# Substitutions in a nanobody against a peptidylprolyl isomerase

The target is a peptidylprolyl isomerase from Heterostelium pallidum.

Target sequence: MGVDKVVIKAGNGIKPPKGVTVTVHYIGKLKDGTIFDNSIKKGVPYTFKLGFGKVIKGWDQGVAEMSVGEKAELTITPDLGYGARGIPGVIPGNSVLIFEVELITFK

Starting nanobody, numbered sequentially along the chain: QVQLQESGGGLVQAGGSLRLSCAASGNVYSDDIFGWYRQAPGKEREFVAGIWLGRTFYADSVKGRFTISRDNAKNTVYLQMNSLKPEDTAVYYCAALRILDAYEYWGQGTQVTVSS

Modelled complex:
């Protein structure tokens, strides 16, 4: 498993099943601490259909193990993130990604 | 969701200039990553230039000659191409990427041909 999860704040124990729409806040950073995305600063939570490849693989795997209200740190290996290509100018190739994620709700 | 339309390609002599435009429509966000890629015949598509939150990025082969910019009010991304070389001949594609999304949006491409 290329996603390591460390719980920061416990949730209620109710995990989102595959196929539900989840709503999260997150902060994404590189291993050196560089923040490349922050939904809280943008003021808009991120919503996606879980487990259907709508997001990078590390998120489909990591968020599925979270419960509602949980805040966790996900460490994602490059193969479950942006791979060897990265995102030119934003995320270098072969980057480990670190996300602090809060699962707000699902429906 | 996001649709991209390139324009501004054509035939130009070496040393000349062209400006490419990429009109973005649909659900476009200010923090979307826009980029230009190019593909010469028989070669893989390669990164040329990108722009994200006002920050610009360039392939080494075009640094100092190409400039990317974005007009947020018009949702249009530009590539100013100066000091063109025959090696710049390719189909140029505009692309848009949203961080975390698993997929990218691509335009149809515009041909740039640089004659010696």
């Amino acid at each position: 498993m290329g996603v390591d999860k460390v719980v920061i704040k416990a949730g209620n124990g109710i995990k989102p099943p595959k196929g539900v729409t989840v709503t999260v806040h997150y902060i994404g950073k590189l291993k050196d601490g560089t923040i490349f995305d922050n939904s809280i600063k943008k003021g808009v939570p991120y919503t996606f259909k879980l487990g259907f490849g709508k997001v990078i693989k590390g998120w489909d795997q990591g968020v599925a193990e979270m419960s509602v209200g949980e805040k966790a740190e996900l460490t994602i290996t490059p193969d479950l993130g942006y791979g060897a290509r990265g995102i030119p100018g934003v995320i270098p190739g072969n980057s480990v990604l670190i996300f602090e994620v809060e699962l707000i709700t699902f429906k | 969701q996001v649709q991209l339309q390139e324009s501004g390609g054509g035939l130009v002599q070496a040393g000349g200039s062209l400006r490419l435009s990429c009109a973005a429509s649909g659900n476009v966000y200010s923090d979307d990553i826009f980029g230009w890629y190019r593909q010469a015949p028989g070669k893989e598509r390669e990164f040329v230039a990108g722009i994200w939150l006002g920050r610009t990025f360039y392939a080494d082969s075009v640094k100092g000659r190409f400039t990317i910019s974005r007009d947020n009010a018009k949702n249009t991304v530009y590539l100013q191409m100066n000091s063109l070389k025959p090696e710049d001949t390719a189909v140029y594609y505009c692309a848009a990427l949203r961080i975390l999304d698993a997929y990218e949006y691509w335009g149809q491409g515009t041909q740039v041909t640089v004659s010696s």

All structures and outcomes described here are computed predictions, not experimental measurements.

1. The starting nanobody is the current lead, and the first design makes Ile99→Leu and Leu100→Phe in its CDR3. Ile99 lies against target Phe36 and Asp37. Leu100 sits among target Tyr26, Tyr46, Ile56, Trp59 and Phe99, with backbone hydrogen bonds to Ile56 and Tyr82. This variant is predicted to be a much weaker binder. It has no reliable placement, perhaps because a ring overfills that pocket.

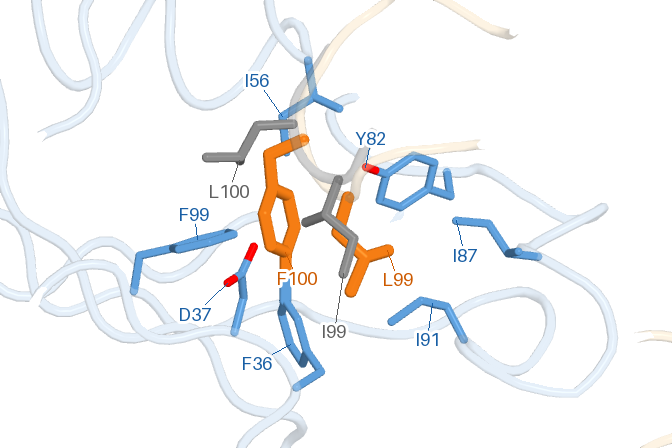
Ile99→Leu and Leu100→Phe near target Phe36, Ile56 and Phe99, with old side chains gray, new ones orange and target residues blue. Each close-up shows one of several predicted models, with close polar atoms joined by dashes; the text goes by what most predictions agree on, which may be fewer bonds.

2. Ile99→Pro comes with Asp101→Glu, changing the CDR3 residues that touch target Phe36 and Asp37 and hydrogen-bond to target Tyr46, respectively. The design is expected to bind far worse. Its position is uncertain, and proline's rigid backbone may distort the loop.

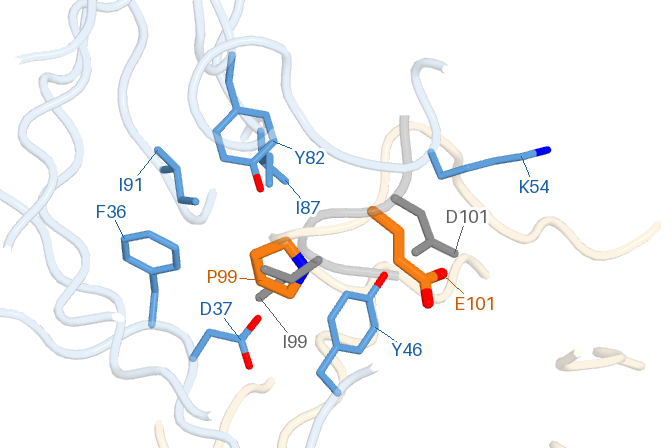
Ile99→Pro and Asp101→Glu near target Phe36, Asp37 and Tyr46.

3. This design combines Asp31→Glu (CDR1), Phe57→Tyr (CDR2) and Glu104→Tyr (CDR3). Asp31 forms a salt bridge with target Lys42, Phe57 rests on target Gly89, and Glu104 pairs with target Arg85. In the model it greatly underperforms the current lead. No clear complex emerges, and removing the charge opposite Arg85 is one possible cause.

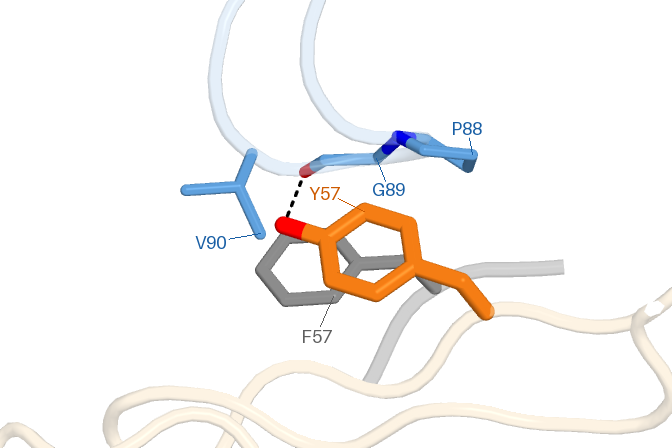
Phe57→Tyr beside target Pro88, Gly89 and Val90.

4. Arg55→His and Phe57→Leu both alter CDR2, where Arg55 grazes target Gly89 and Phe57 lies against it. The prediction is a much worse binder, with no settled orientation. Leucine may cover the exposed glycine backbone less well than a flat ring.

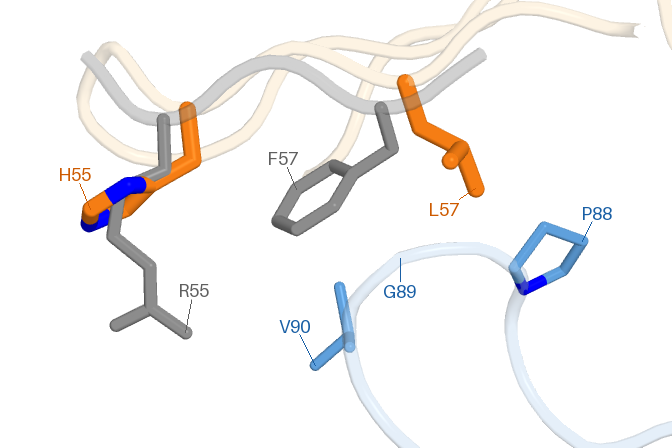
Arg55→His and Phe57→Leu beside target Pro88, Gly89 and Val90.

5. Arg55→Leu, at the edge of target Gly89, accompanies Ala102→Ser in CDR3. Ala102 touches target Lys54 and Val55 and shares a backbone hydrogen bond with Lys54. A large loss in affinity is predicted. The binder cannot be placed reliably, though a hydroxyl could be unwelcome against Val55.

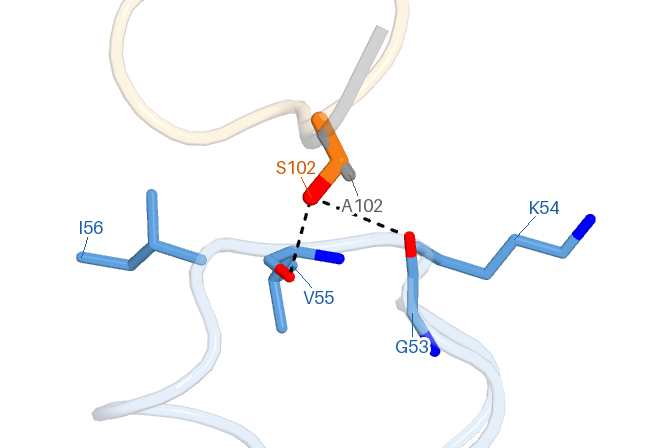
Ala102→Ser beside target Lys54 and Val55.

6. Phe57→Arg replaces the ring over target Gly89, and Asp101→Ala replaces the hydrogen-bond partner of target Tyr46. Computed binding is sharply down. There is no dependable structure, but alanine cannot keep that bond and arginine brings charge to a nonpolar loop.

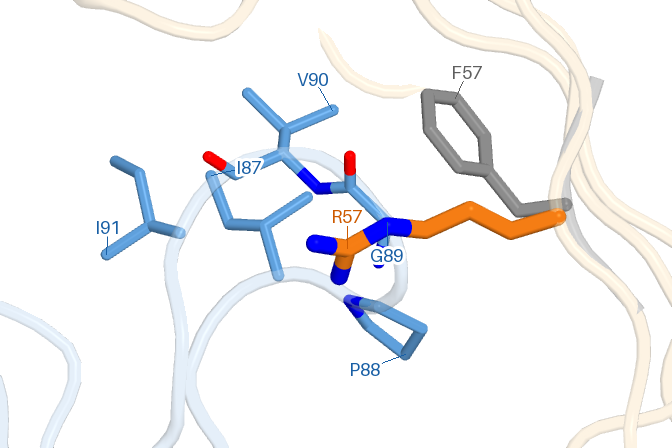
Phe57→Arg, overlaid on the earlier design's pose, near target Ile87 through Ile91.

7. Asp31→Asn neutralizes the partner of target Lys42, while Ala102→Ile enlarges the residue against target Lys54 and Val55. This variant is predicted to bind much more weakly, and its docking is unresolved. A branched side chain may hold the two backbones apart.

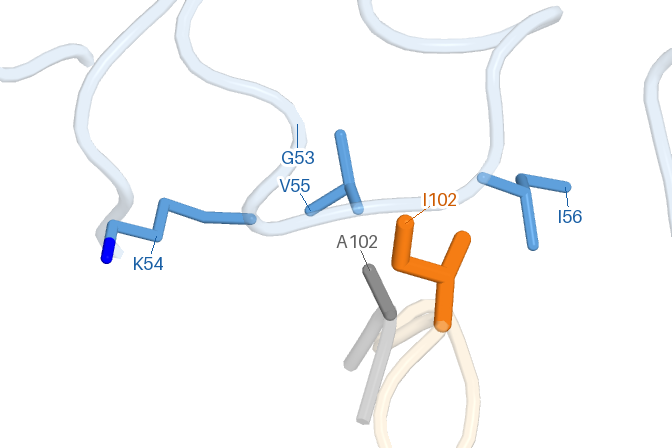
Ala102→Ile beside target Gly53 through Ile56.

8. Asp31→Asn, opposite target Lys42, now joins Leu100→Phe in the target's aromatic pocket. The design is expected to bind far worse, again without a trustworthy placement. Both designs containing Phe100 fare badly, which suggests crowding, although neither isolates it.

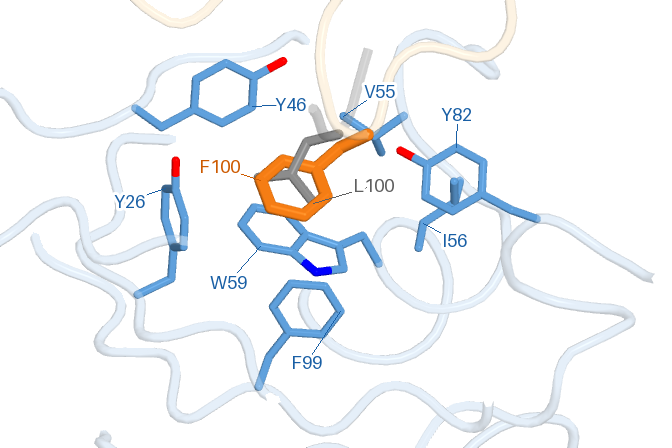
Leu100→Phe among target Tyr26, Tyr46, Trp59 and Phe99.

9. Phe57→Glu, Leu97→Pro and Glu104→Arg change the binder residues touching target Gly89, Ile87 and Arg85, respectively. The model has this design falling far short of the current lead. Its contacts are unknown, but two arginines in place of a salt bridge would probably repel.

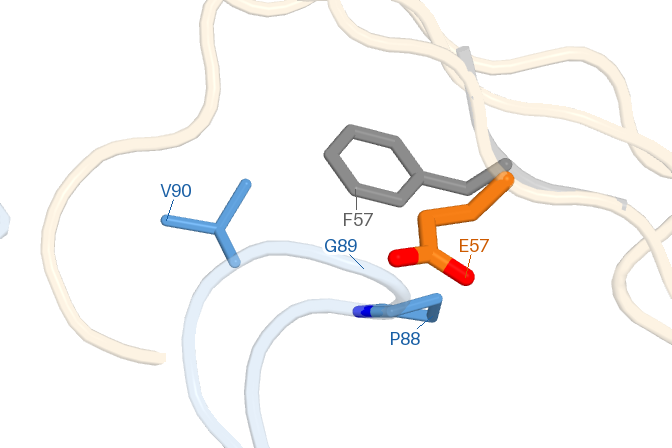
Phe57→Glu, overlaid on the earlier design's pose, near target Pro88, Gly89 and Val90.

10. Phe57→Tyr and Leu97→Ile are conservative substitutions at the residues touching target Gly89 and Ile87. The prediction is a worse binder. Both new side chains keep the same partners, so the contacts do not explain the drop.

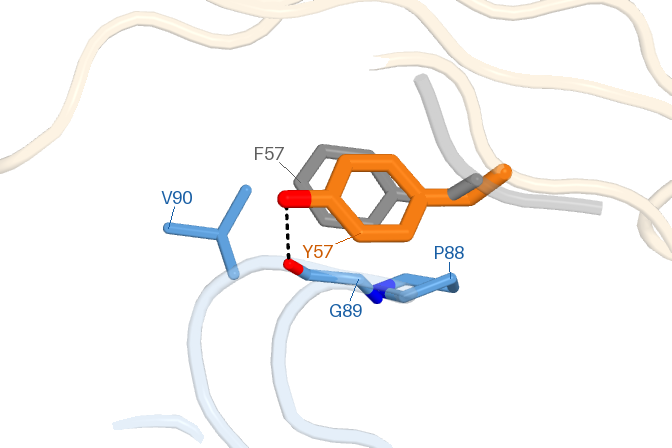
Phe57→Tyr near target Pro88, Gly89 and Val90.

11. Leu97→Gly, Ile99→Arg and Leu100→Ile alter the CDR3 residues that meet target Ile87, the Phe36–Asp37 pair and the aromatic pocket, respectively. Predicted affinity suffers a large loss, and no binding mode stands out. Losing nonpolar surface at both 97 and 99 may be responsible.

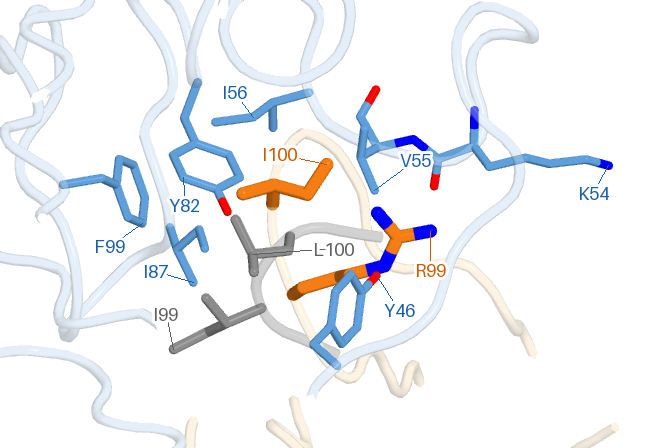
Ile99→Arg and Leu100→Ile, overlaid on the earlier design's pose, near target Tyr46, Tyr82 and Phe99.

12. Ile33→Asp in CDR1 comes with Phe57→Ser. Ile33 touches target Ile87 and Val90, and Phe57 covers target Gly89. Modelled binding is far down, with no convincing complex. Small polar side chains probably suit this greasy target loop poorly.

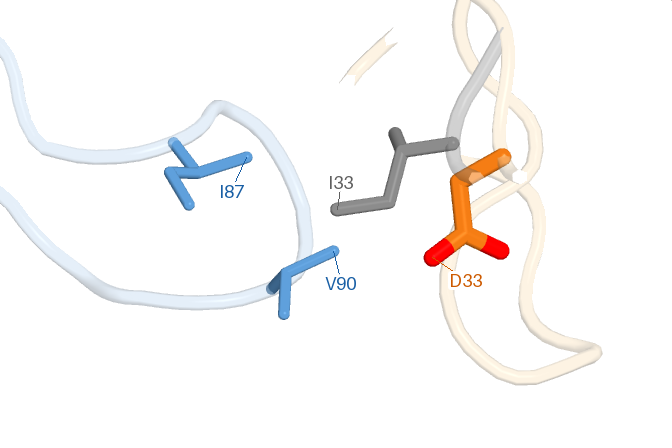
Ile33→Asp, overlaid on the earlier design's pose, near target Ile87 and Val90.

13. Asp31→Thr changes the salt-bridge partner of target Lys42, and Leu100→Val shortens the residue in the pocket. This variant is predicted to be weaker than the current lead. Thr31 touches and hydrogen-bonds to Lys42. Val100 keeps its backbone bonds but loses side-chain contact with target Tyr26 and Ile56. The lost charge pair may matter, though the two effects cannot be separated.

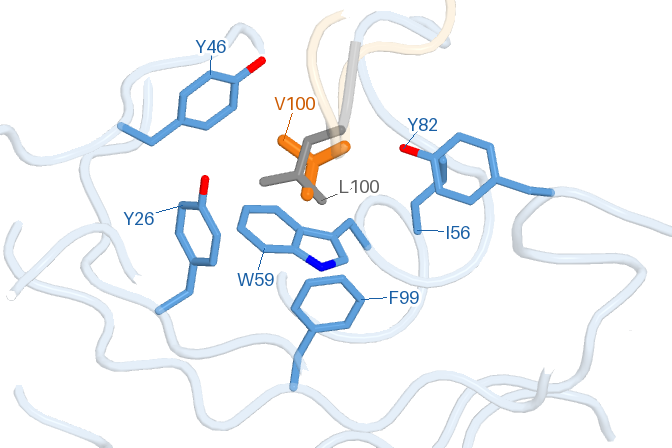
Leu100→Val among target Tyr26, Tyr46, Ile56 and Trp59.

14. Leu100→Trp and Asp101→Phe put rings in place of the pocket residue and the hydrogen-bond partner of target Tyr46. The design is expected to bind worse. Its placement is doubtful, plausibly because the loop tip becomes too bulky.

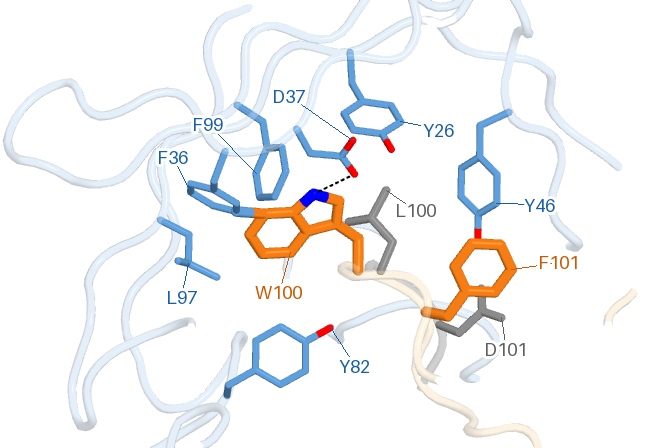
Leu100→Trp and Asp101→Phe near target Tyr26, Tyr46 and Phe99.

15. Leu97→Arg changes the residue against target Ile87, and Asp101→Glu lengthens the one bonded to target Tyr46. In the model this design greatly outperforms the current lead and replaces it. Arg97 touches target Tyr82 as well as Ile87, while Glu101 only brushes target Tyr46, Lys54 and Val55. The backbone bond to Tyr82 moves from binder Leu100 to Ile99, and Phe57 gains target Val90. The side chains of Leu100 and Ala102 lose target Ile56 and Lys54, respectively. Arginine's long reach may help reseat the loop, though neither substitution is tested alone.

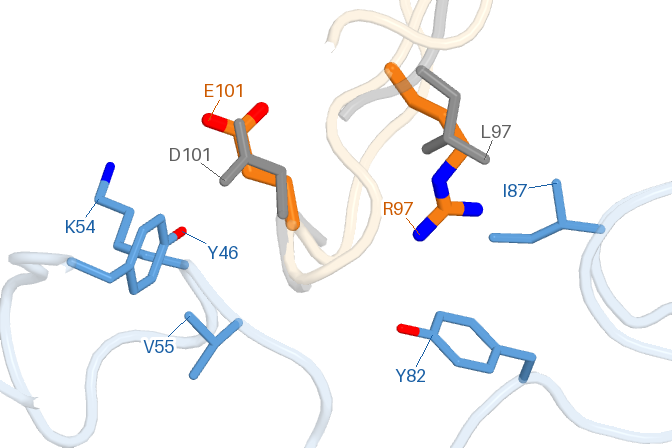
Leu97→Arg and Asp101→Glu near target Tyr46, Tyr82 and Ile87.

16. On the new lead, Ile99→Val and Leu100→Val trim the residues against target Phe36 and Asp37 and inside the pocket. The prediction is a much worse binder. Both valines keep their predecessors' contacts, Val99 adds contact with target Tyr82, and Glu101 bonds to target Tyr46. However, Phe57 loses target Val90, and binder Asp31 approaches the like charge of target Asp37. Shortening both neighbors may loosen the fit, but the contacts hardly explain so large a drop.

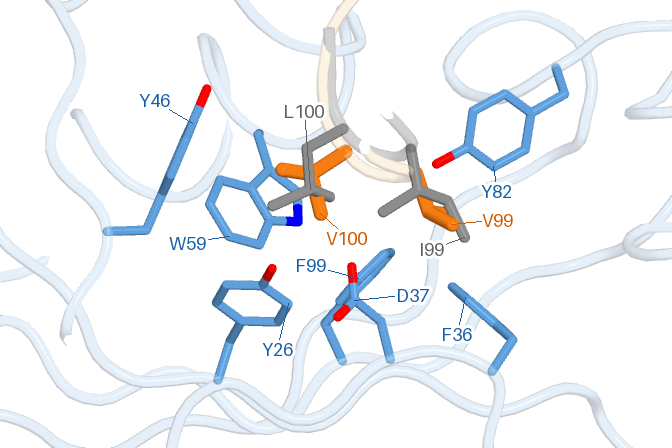
Ile99→Val and Leu100→Val near target Phe36, Tyr46 and Trp59.

17. Arg97→Ala shortens the side chain against target Tyr82 and Ile87, and Tyr103→His changes a CDR3 residue with no lasting target contact. A large loss in affinity is predicted. Neither new residue engages the target steadily, Phe57 loses target Val90, and the backbone bond to Tyr82 returns to Leu100. This partial reversal of design 15 suggests that Arg97 supports the loop's arrangement.

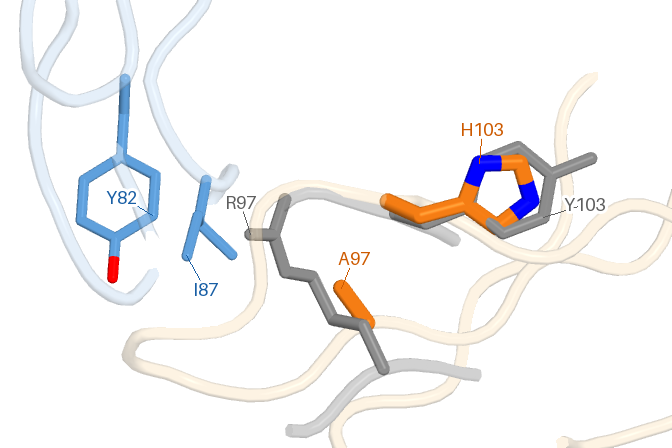
Arg97→Ala and Tyr103→His, with target Tyr82 and Ile87.

18. This design makes Asp32→Met in CDR1, Trp52→Tyr in CDR2 and Tyr103→His. Of the old residues, only Trp52 holds a steady contact, with target Val90. Computed binding is up, and all three substitutions enter the current lead. Tyr52 keeps Val90 and hydrogen-bonds to the backbone of target Phe36. His103 skims target Gly53, Met32 makes no lasting contact, and Ile99 gains target Ile91. The new hydrogen bond is a plausible contributor, though it is not isolated.

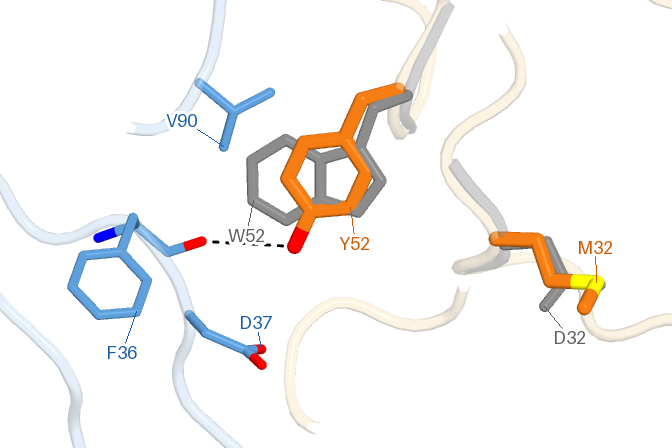
Asp32→Met and Trp52→Tyr, with target Phe36, Asp37 and Val90.

19. Ile33→Tyr enlarges the residue against target Ile87, and Leu100→Val shortens the one in the pocket. This variant is predicted to be a stronger binder and becomes the current lead. Tyr33 spans target Ile87, Pro88 and Val90 and hydrogen-bonds to the Pro88 backbone. Val100 keeps leucine's contacts, Ile99 trades target Ile91 for Ile87, and Glu101 lies against and bonds to target Tyr46. Since Val100 also appears in two weaker designs, Tyr33 is the likelier source of the gain.

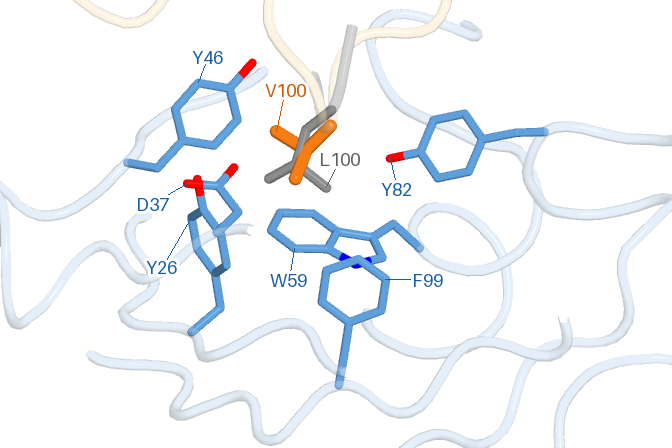
Leu100→Val among target Tyr26, Tyr46, Trp59 and Phe99.

Design 19 is the best overall, with a confidently modelled interface and much stronger predicted binding than the start. It carries Asp32→Met, Ile33→Tyr, Trp52→Tyr, Leu97→Arg, Leu100→Val, Asp101→Glu and Tyr103→His.

Final sequence: QVQLQESGGGLVQAGGSLRLSCAASGNVYSDMYFGWYRQAPGKEREFVAGIYLGRTFYADSVKGRFTISRDNAKNTVYLQMNSLKPEDTAVYYCAARRIVEAHEYWGQGTQVTVSS

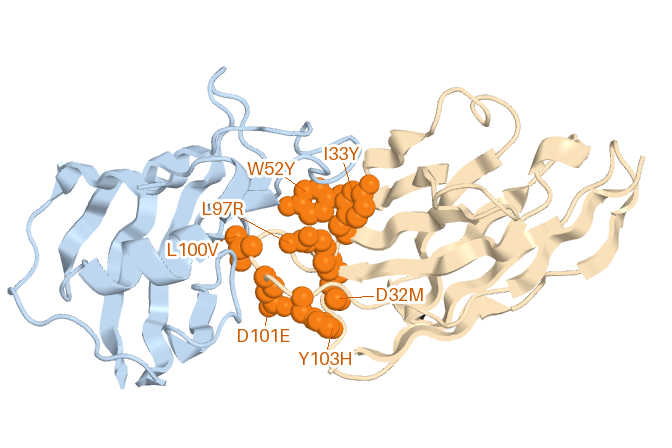
The final complex, with the target pale blue, the binder pale orange and side chains that differ from the start as orange spheres.

The predictions favor a CDR3 that puts a modest aliphatic residue, valine or leucine, at position 100 among target Tyr26, Tyr46, Trp59 and Phe99. Around it they favor Arg97 against target Tyr82 and Ile87, Ile99 against target Phe36, an acid at 101 for target Tyr46, and a small Ala102. The backbones of binder residues 99, 100 and 102 hydrogen-bond to target Tyr82, Ile56 and Lys54, respectively.

The target's Ile87–Val90 loop appears to suit aromatic side chains at binder positions 33, 47, 52 and 57, with Tyr33 and Tyr52 also bonding to the target backbone. Binder Asp31 and Glu104 supply salt bridges to target Lys42 and Arg85.

Because the substitutions are tested in groups, each preference is an inference. With that limit, the predictions argue against rings at 100, proline in CDR3, shortening 97 or 99, enlarging 102, replacing Phe57 and giving up either salt bridge.